# Reading a nanobody's interface with YoeB

A tyrosine sits in a helical stretch of the toxin YoeB from the Microgenomates group, just after an arginine and a glutamate and just before the chain turns into a loop. What should a nanobody offer this surface?

Target sequence: MEILPLSEKVKNKIEKQGLRRKFDKQTKLLINNLKHPGLNIELLEPREYGIYSFRIDIKHRALFVFRPDKQAVEILAITLHYR

Starting nanobody: EVQLLESGGGEVQPGGSLRLSCAASGFTFSLYTMSWYRQAPGKQREWVSEIAFSVLTDYAESVKGRFTISRDNAKNTLYLQMSSLRAEDTAVYYCAKRERLSGNRVIFHWGQGTLVTVKP

Modelled complex:
């Protein structure tokens, strides 16, 4: 399983917030072990959309979806905490 | 063509248990998130549980601790173990597969449903 190429919006947010190194670490964990406690994966409401989040650091999370058709994960956004 | 066929419904006393099954075909089962939904008479269909891969599970608050979702990827079968059943659990239970069209756009494929009746 791989990470799909990041959109320009997501890339710019990662760079603006200085998150490149932490993001890369967490995506390696995601691909290798979905149950890794450092990821803190959560399913967002409305649950029927299948949008999850994983922890990047204490302040930031990435929103993502599974893309089984591409055998990959698609990163949708970077956000501050849950909302 | 995606096909989902539920079974295992029936009548049960309060406090009883049932195990629902969903036989799946027409797609690579192990790659897709699978879900259970239910619809009580006169109510909207509601989400009950989902499982992504064999490891990421989640449940509606009303069923946590009583229901367990699982899957056997070798048999293309989704399960819902229901325990401590209550009258409010009476519903038609549906197996569902989420198909993602784009980032946040999805559609569902549904089974025909299996009826669970919890008698007084």
């Amino acid at each position: 399983m791989e990470i799909l190429p990041l959109s320009e919006k997501v890339k710019n947010k990662i760079e603006k917030q200085g998150l490149r190194r932490k993001f890369d670490k967490q995506t390696k964990l995601l691909i290798n072990n979905l149950k890794h406690p450092g990821l803190n994966i959560e399913l967002l409401e409305p649950r029927e959309y299948g949008i999850y989040s994983f922890r990047i650091d204490i302040k930031h999370r990435a929103l993502f979806v599974f893309r089984p058709d591409k055998q990959a994960v698609e990163i949708l956004a970077i956000t501050l905490h849950y909302r | 063509e995606v096909q989902l066929l539920e079974s295992g419904g029936g009548e049960v006393q309060p406090g009883g248990s049932l195990r629902l099954s969903c036989a799946a075909s027409g797609f690579t089962f192990s790659l897709y998130t699978m879900s259970w939904y239910r619809q009580a008479p006169g109510k909207q269909r509601e989400w009950v549980s989902e499982i992504a891969f064999s490891v990421l599970t989640d449940y509606a608050e009303s069923v946590k601790g009583r229901f367990t979702i699982s899957r056997d990827n070798a048999k293309n079968t989704l399960y819902l173990q229901m325990s401590s059943l209550r009258a409010e659990d009476t519903a038609v239970y549906y197996c569902a597969k989420r198909e993602r069209l784009s980032g946040n756009r999805v559609i569902f494929h549904w089974g025909q449903g299996t009826l669970v009746t919890v008698k007084p």

Numbering runs sequentially along each chain, without an antibody scheme. Every structure and outcome here is computed, with no affinity measurement behind it. Mutations are always in the binder, and each round starts from the best design so far.

## CDR3 against the helix

Does R98N reduce the binder's affinity for the target?

Prediction: Yes, affinity seems to fall sharply. Binder R98 hydrogen-bonds to the backbone of target R47 and E48 and lies against Y49 and G50. With asparagine, no reliable complex emerges, perhaps because the shorter side chain cannot reach that backbone.

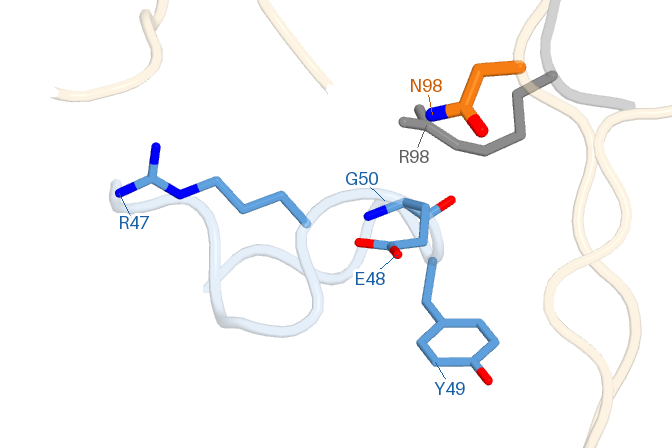
R98N overlaid on the earlier pose, with the old side chain gray, the new one orange and target R47, E48, Y49 and G50 blue. Throughout, dashed lines are the polar contacts of just the one model drawn; some don't hold up in repeat predictions, and the text doesn't count them.

Does the F108H variant bind more tightly than the best design so far?

Prediction: No, binding is much weaker. Binder F108 rests on target E48, and the histidine variant cannot be placed with confidence. That contact alone does not explain the loss in this background.

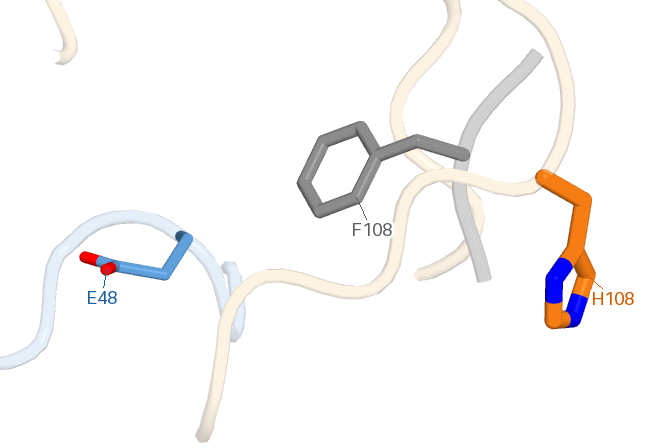
F108H overlaid on the earlier pose, beside target E48.

## CDR2 and the hydrophobic patch

Should A52S/F53K be considered a gain-of-binding variant?

Prediction: No, it loses binding heavily. Binder A52 grazes target Y52 and F66, while F53 covers target M1, L34 and F66. The variant's placement is uncertain. Lysine may suit this greasy patch poorly, but the serine could equally be responsible.

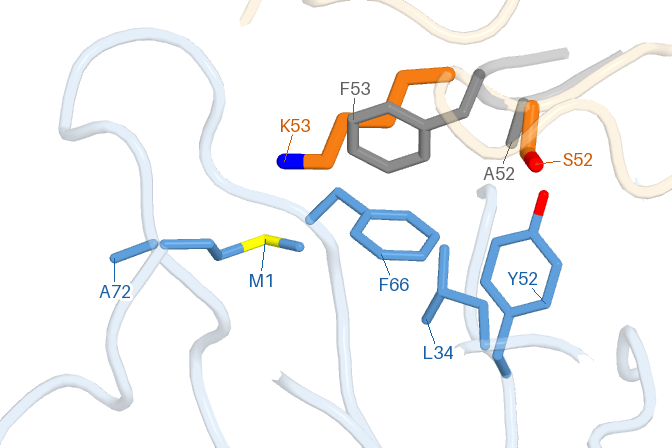
A52S/F53K overlaid on the earlier pose, near target M1, L34, Y52 and F66.

Is E50W/D58Y worse at binding than the best design so far?

Prediction: Yes, far worse. Binder E50 touches target L43 and hydrogen-bonds to Y52, while binder D58 skims target L43 and R47. No dependable pose remains. Tryptophan cannot accept a hydrogen bond as glutamate does, though either bulky newcomer might be at fault.

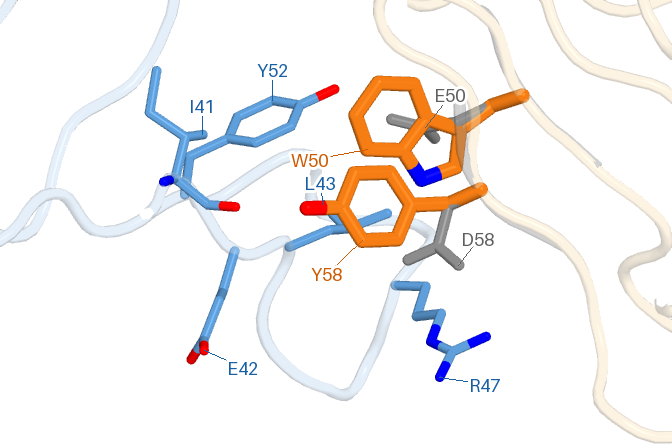
E50W/D58Y overlaid on the earlier pose, near target L43, R47 and Y52.

## Across the CDR loops

Would you kindly tell me whether N104I binds more tightly or more loosely than the best design so far?

Prediction: More tightly, and it is carried forward. Binder N104 only brushes target Y49 and I51, whereas isoleucine settles against I51. This nonpolar pairing apparently outweighs the loss of binder R98's hydrogen bond to the target R47 backbone.

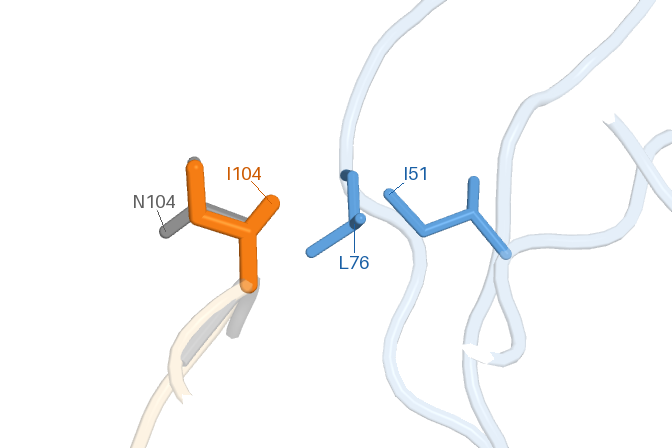
N104I with target I51 and L76.

Does F53E/I107K reduce affinity?

Prediction: No, affinity seems to increase, and both mutations stay. Binder E53 keeps phenylalanine's contacts with target L34 and F66 but gives up M1. Binder position 107 has no lasting contact before or after, and R98 regains its bond to target R47. Neither mutation can be credited alone.

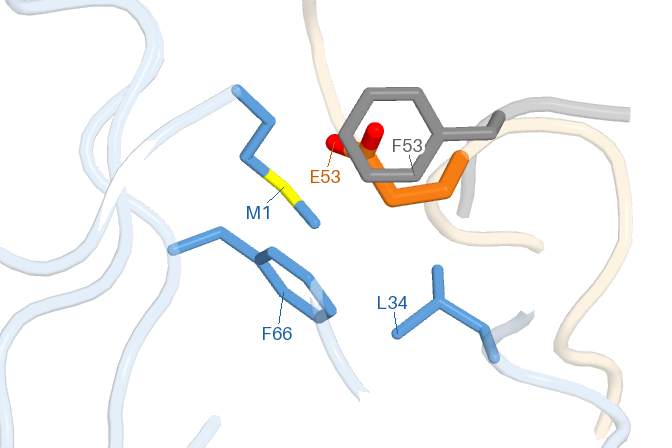
F53E with target M1, L34 and F66.

Does L31V/R98N bind more tightly than the best design so far?

Prediction: No, binding is far weaker. The variant has no trustworthy pose. Binder L31 only grazes target P68, whereas R98 bonds to the target's helical backbone. Since R98N already failed alone, it is the likelier cause.

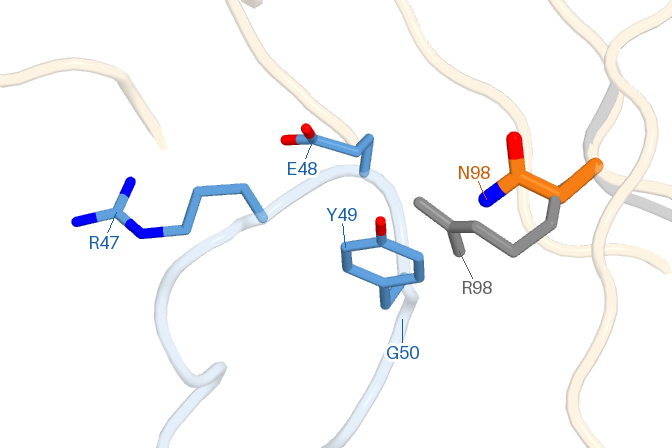
R98N overlaid on the earlier pose, against target R47 through G50.

## CDR2 and its flank

Should A52W count as a gain of binding?

Prediction: No, it is a large loss. Binder A52 now sits against target F66. Tryptophan reaches M1 and L34 as well, but binder E53 and V55 lose target L34, and R98 loses its bond to target R47. The large ring seems to crowd out its neighbours.

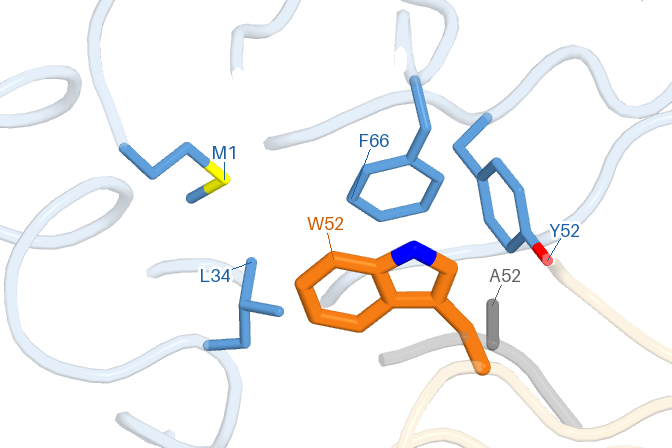
A52W with target M1, L34, Y52 and F66.

Is Y59Q worse at binding than the best design so far?

Prediction: Yes, it is worse. Tyrosine and glutamine both make only glancing contact with target R47, so the contacts leave this result unexplained.

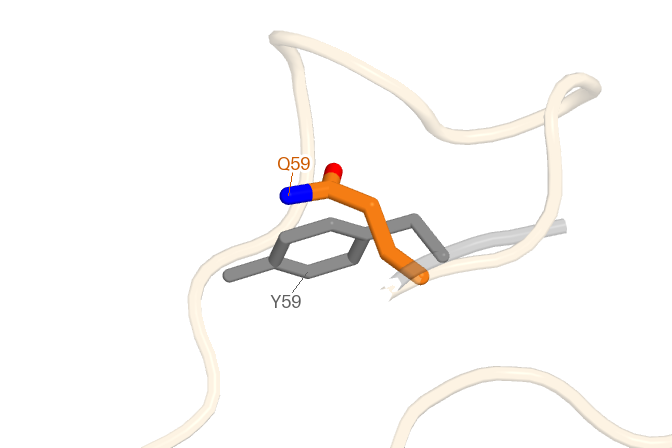
Y59Q, with no target residue near enough to draw.

Could you tell me whether E53N binds more tightly or more loosely?

Prediction: Neither; it binds about as well, and E53 stays. Asparagine keeps the contacts with target L34 and F66, while binder A52 gains one with target Y52. A negative charge therefore seems unnecessary at position 53.

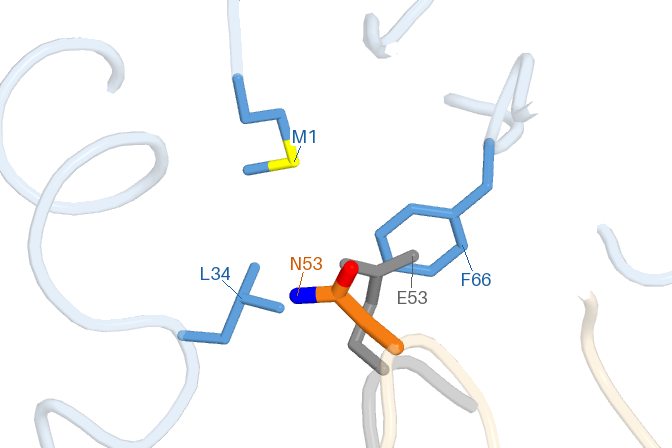
E53N with target M1, L34 and F66.

Does L56Y reduce affinity?

Prediction: Yes, affinity seems to drop steeply. Binder L56 nestles among target L34, I41 and F66. Tyrosine keeps I41 and meets Y52 but loses L34 and F66, suggesting that a branched aliphatic chain fits here better than a flat ring.

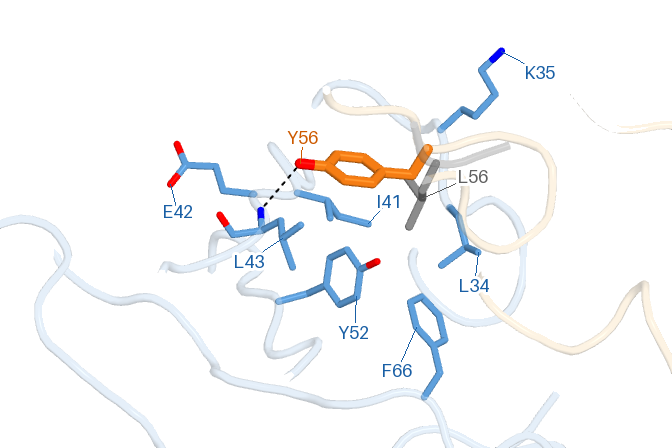
L56Y with target L34, I41, Y52 and F66.

## CDR3 along the strands and helix

Does R100S/G103R bind more tightly than the best design so far?

Prediction: No, binding is much weaker. Binder R100 hydrogen-bonds to the backbone of target Y49 and G50 and lies along V65 and R67. Binder G103 skims target V65, E74 and L76. The variant finds no convincing pose, which could reflect serine's short reach, crowding at 103, or both.

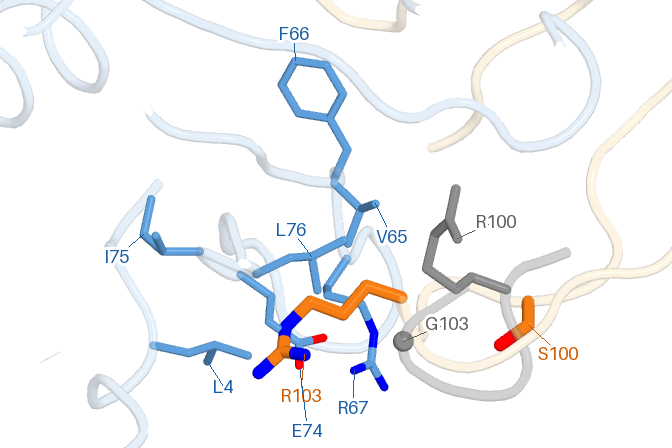
R100S/G103R overlaid on the earlier pose, near target V65, R67, E74 and L76.

Should F108H, made on the present design, be considered a gain-of-binding variant?

Prediction: Yes, it gains binding and is kept. Histidine preserves phenylalanine's contact with target E48 and adds a hydrogen bond to its backbone, which a phenyl ring cannot offer. Binder framework residue Y37 now meets E48 too. The same mutation failed badly on the starting design, so its value apparently depends on the mutations adopted since.

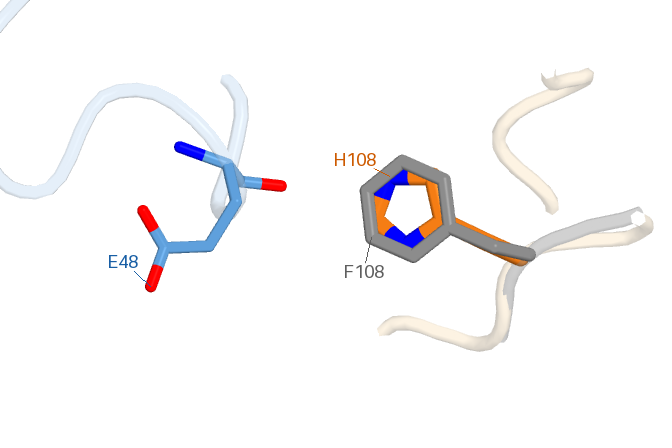
F108H with target E48.

## CDR1 and the wider interface

Is Y32W/R100F worse at binding than the best design so far?

Prediction: Yes, much worse. Binder Y32 rests on target P68 and R100 bonds to the backbone of target Y49 and G50, but the variant cannot be reliably placed. Phenylalanine's side chain cannot donate those bonds, although the tryptophan may also contribute.

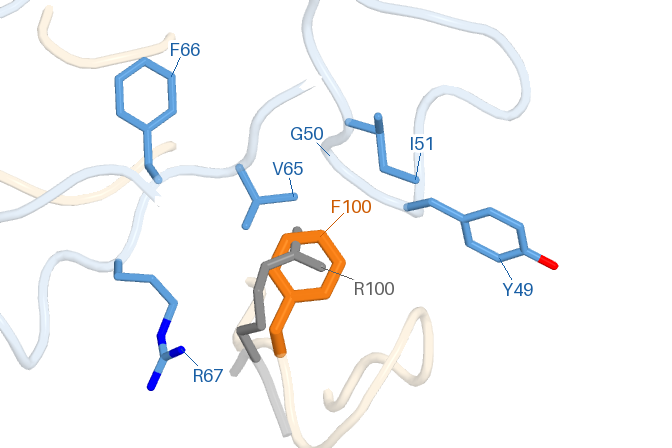
R100F with target Y49, G50, V65 and R67.

Would you say whether Y32L binds more tightly or more loosely?

Prediction: Far more loosely, unfortunately. Without binder Y32 against target P68, the pose becomes uncertain. Aromatic rings stack well on proline, and leucine may be unable to replace that flat face.

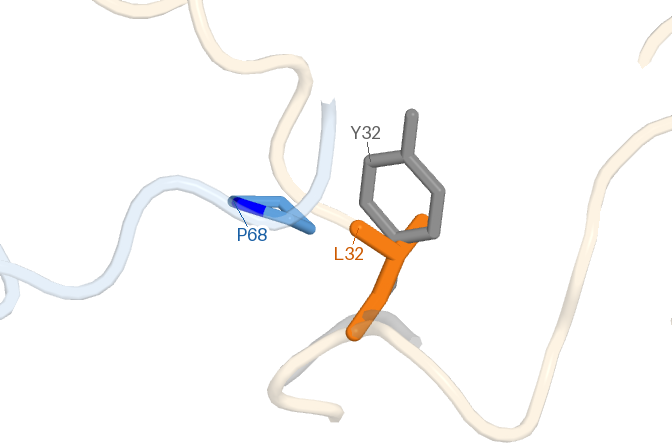
Y32L overlaid on the earlier pose, beside target P68.

Does L56F/R98L reduce affinity?

Prediction: Yes, it seems to fall greatly. Binder L56 contacts target L34, I41, Y52 and F66, of which phenylalanine retains only I41. At binder position 98, leucine loses arginine's backbone bonds and merely brushes target E48, Y49 and G50. Both mutations plausibly hurt.

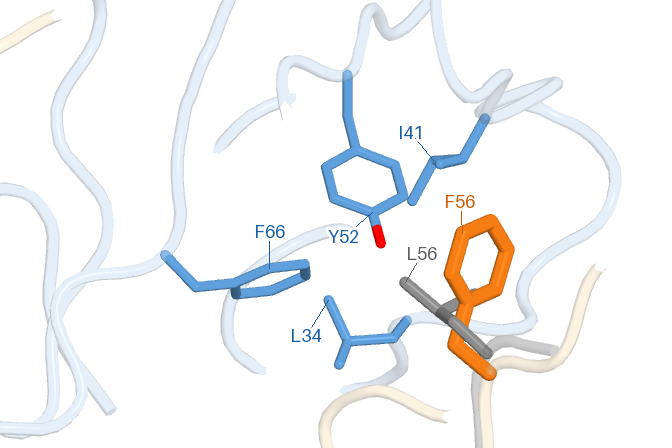
L56F with target L34, I41, Y52 and F66.

Does L31D/R98Y bind more tightly than the best design so far?

Prediction: No, binding is far weaker. Binder L31 by now leans on target Q71, while R98 still holds the backbone of target R47 and E48. The variant yields no credible pose. Losing arginine fits the earlier failures, though the aspartate's share is unknown.

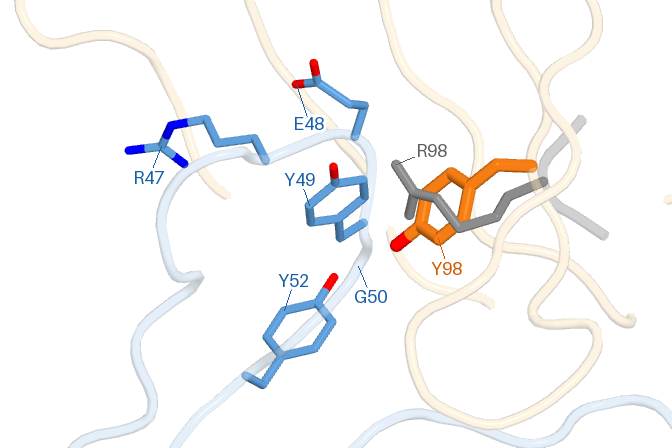
R98Y with target R47, E48, Y49, G50 and Y52.

## The whole interface

The best design overall carries F53E/N104I/I107K/F108H. It is predicted to bind far better than the start, with a confidently modelled interface.

Final sequence: EVQLLESGGGEVQPGGSLRLSCAASGFTFSLYTMSWYRQAPGKQREWVSEIAESVLTDYAESVKGRFTISRDNAKNTLYLQMSSLRAEDTAVYYCAKRERLSGIRVKHHWGQGTLVTVKP

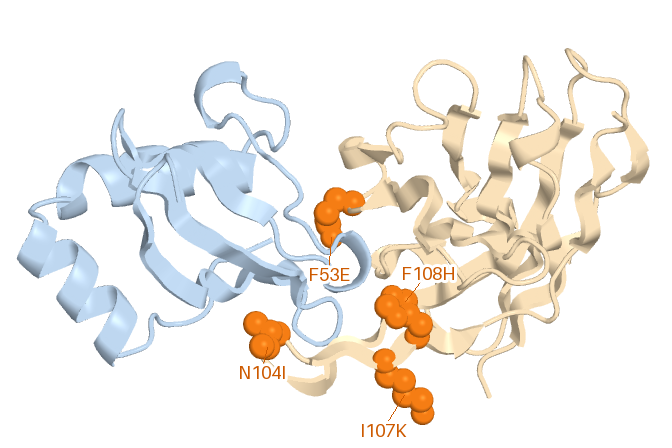
The final complex, with the target pale blue, the binder pale orange and the side chains that differ from the start as orange spheres.

So what does YoeB want from a binder? The predictions favor side chains that hydrogen-bond to the target backbone from R47 to G50: arginine at binder positions 98 and 100, and histidine at 108 once the other mutations are present. The case for R100 is less direct, since it is never mutated alone. In the final model, binder E50 also bonds to target Y52, and D58 forms a salt bridge with target R47.

Around these polar contacts, the predictions favor well-fitted packing: isoleucine at 104 against target I51, tyrosine at 32 against target P68, and alanine at 52 and leucine at 56 on the patch around target F66. Binder position 53 accepts glutamate or asparagine, and 59 prefers tyrosine to glutamine. They argue against aromatic bulk at 52 or 56, leucine at 32, and giving up R98 or R100.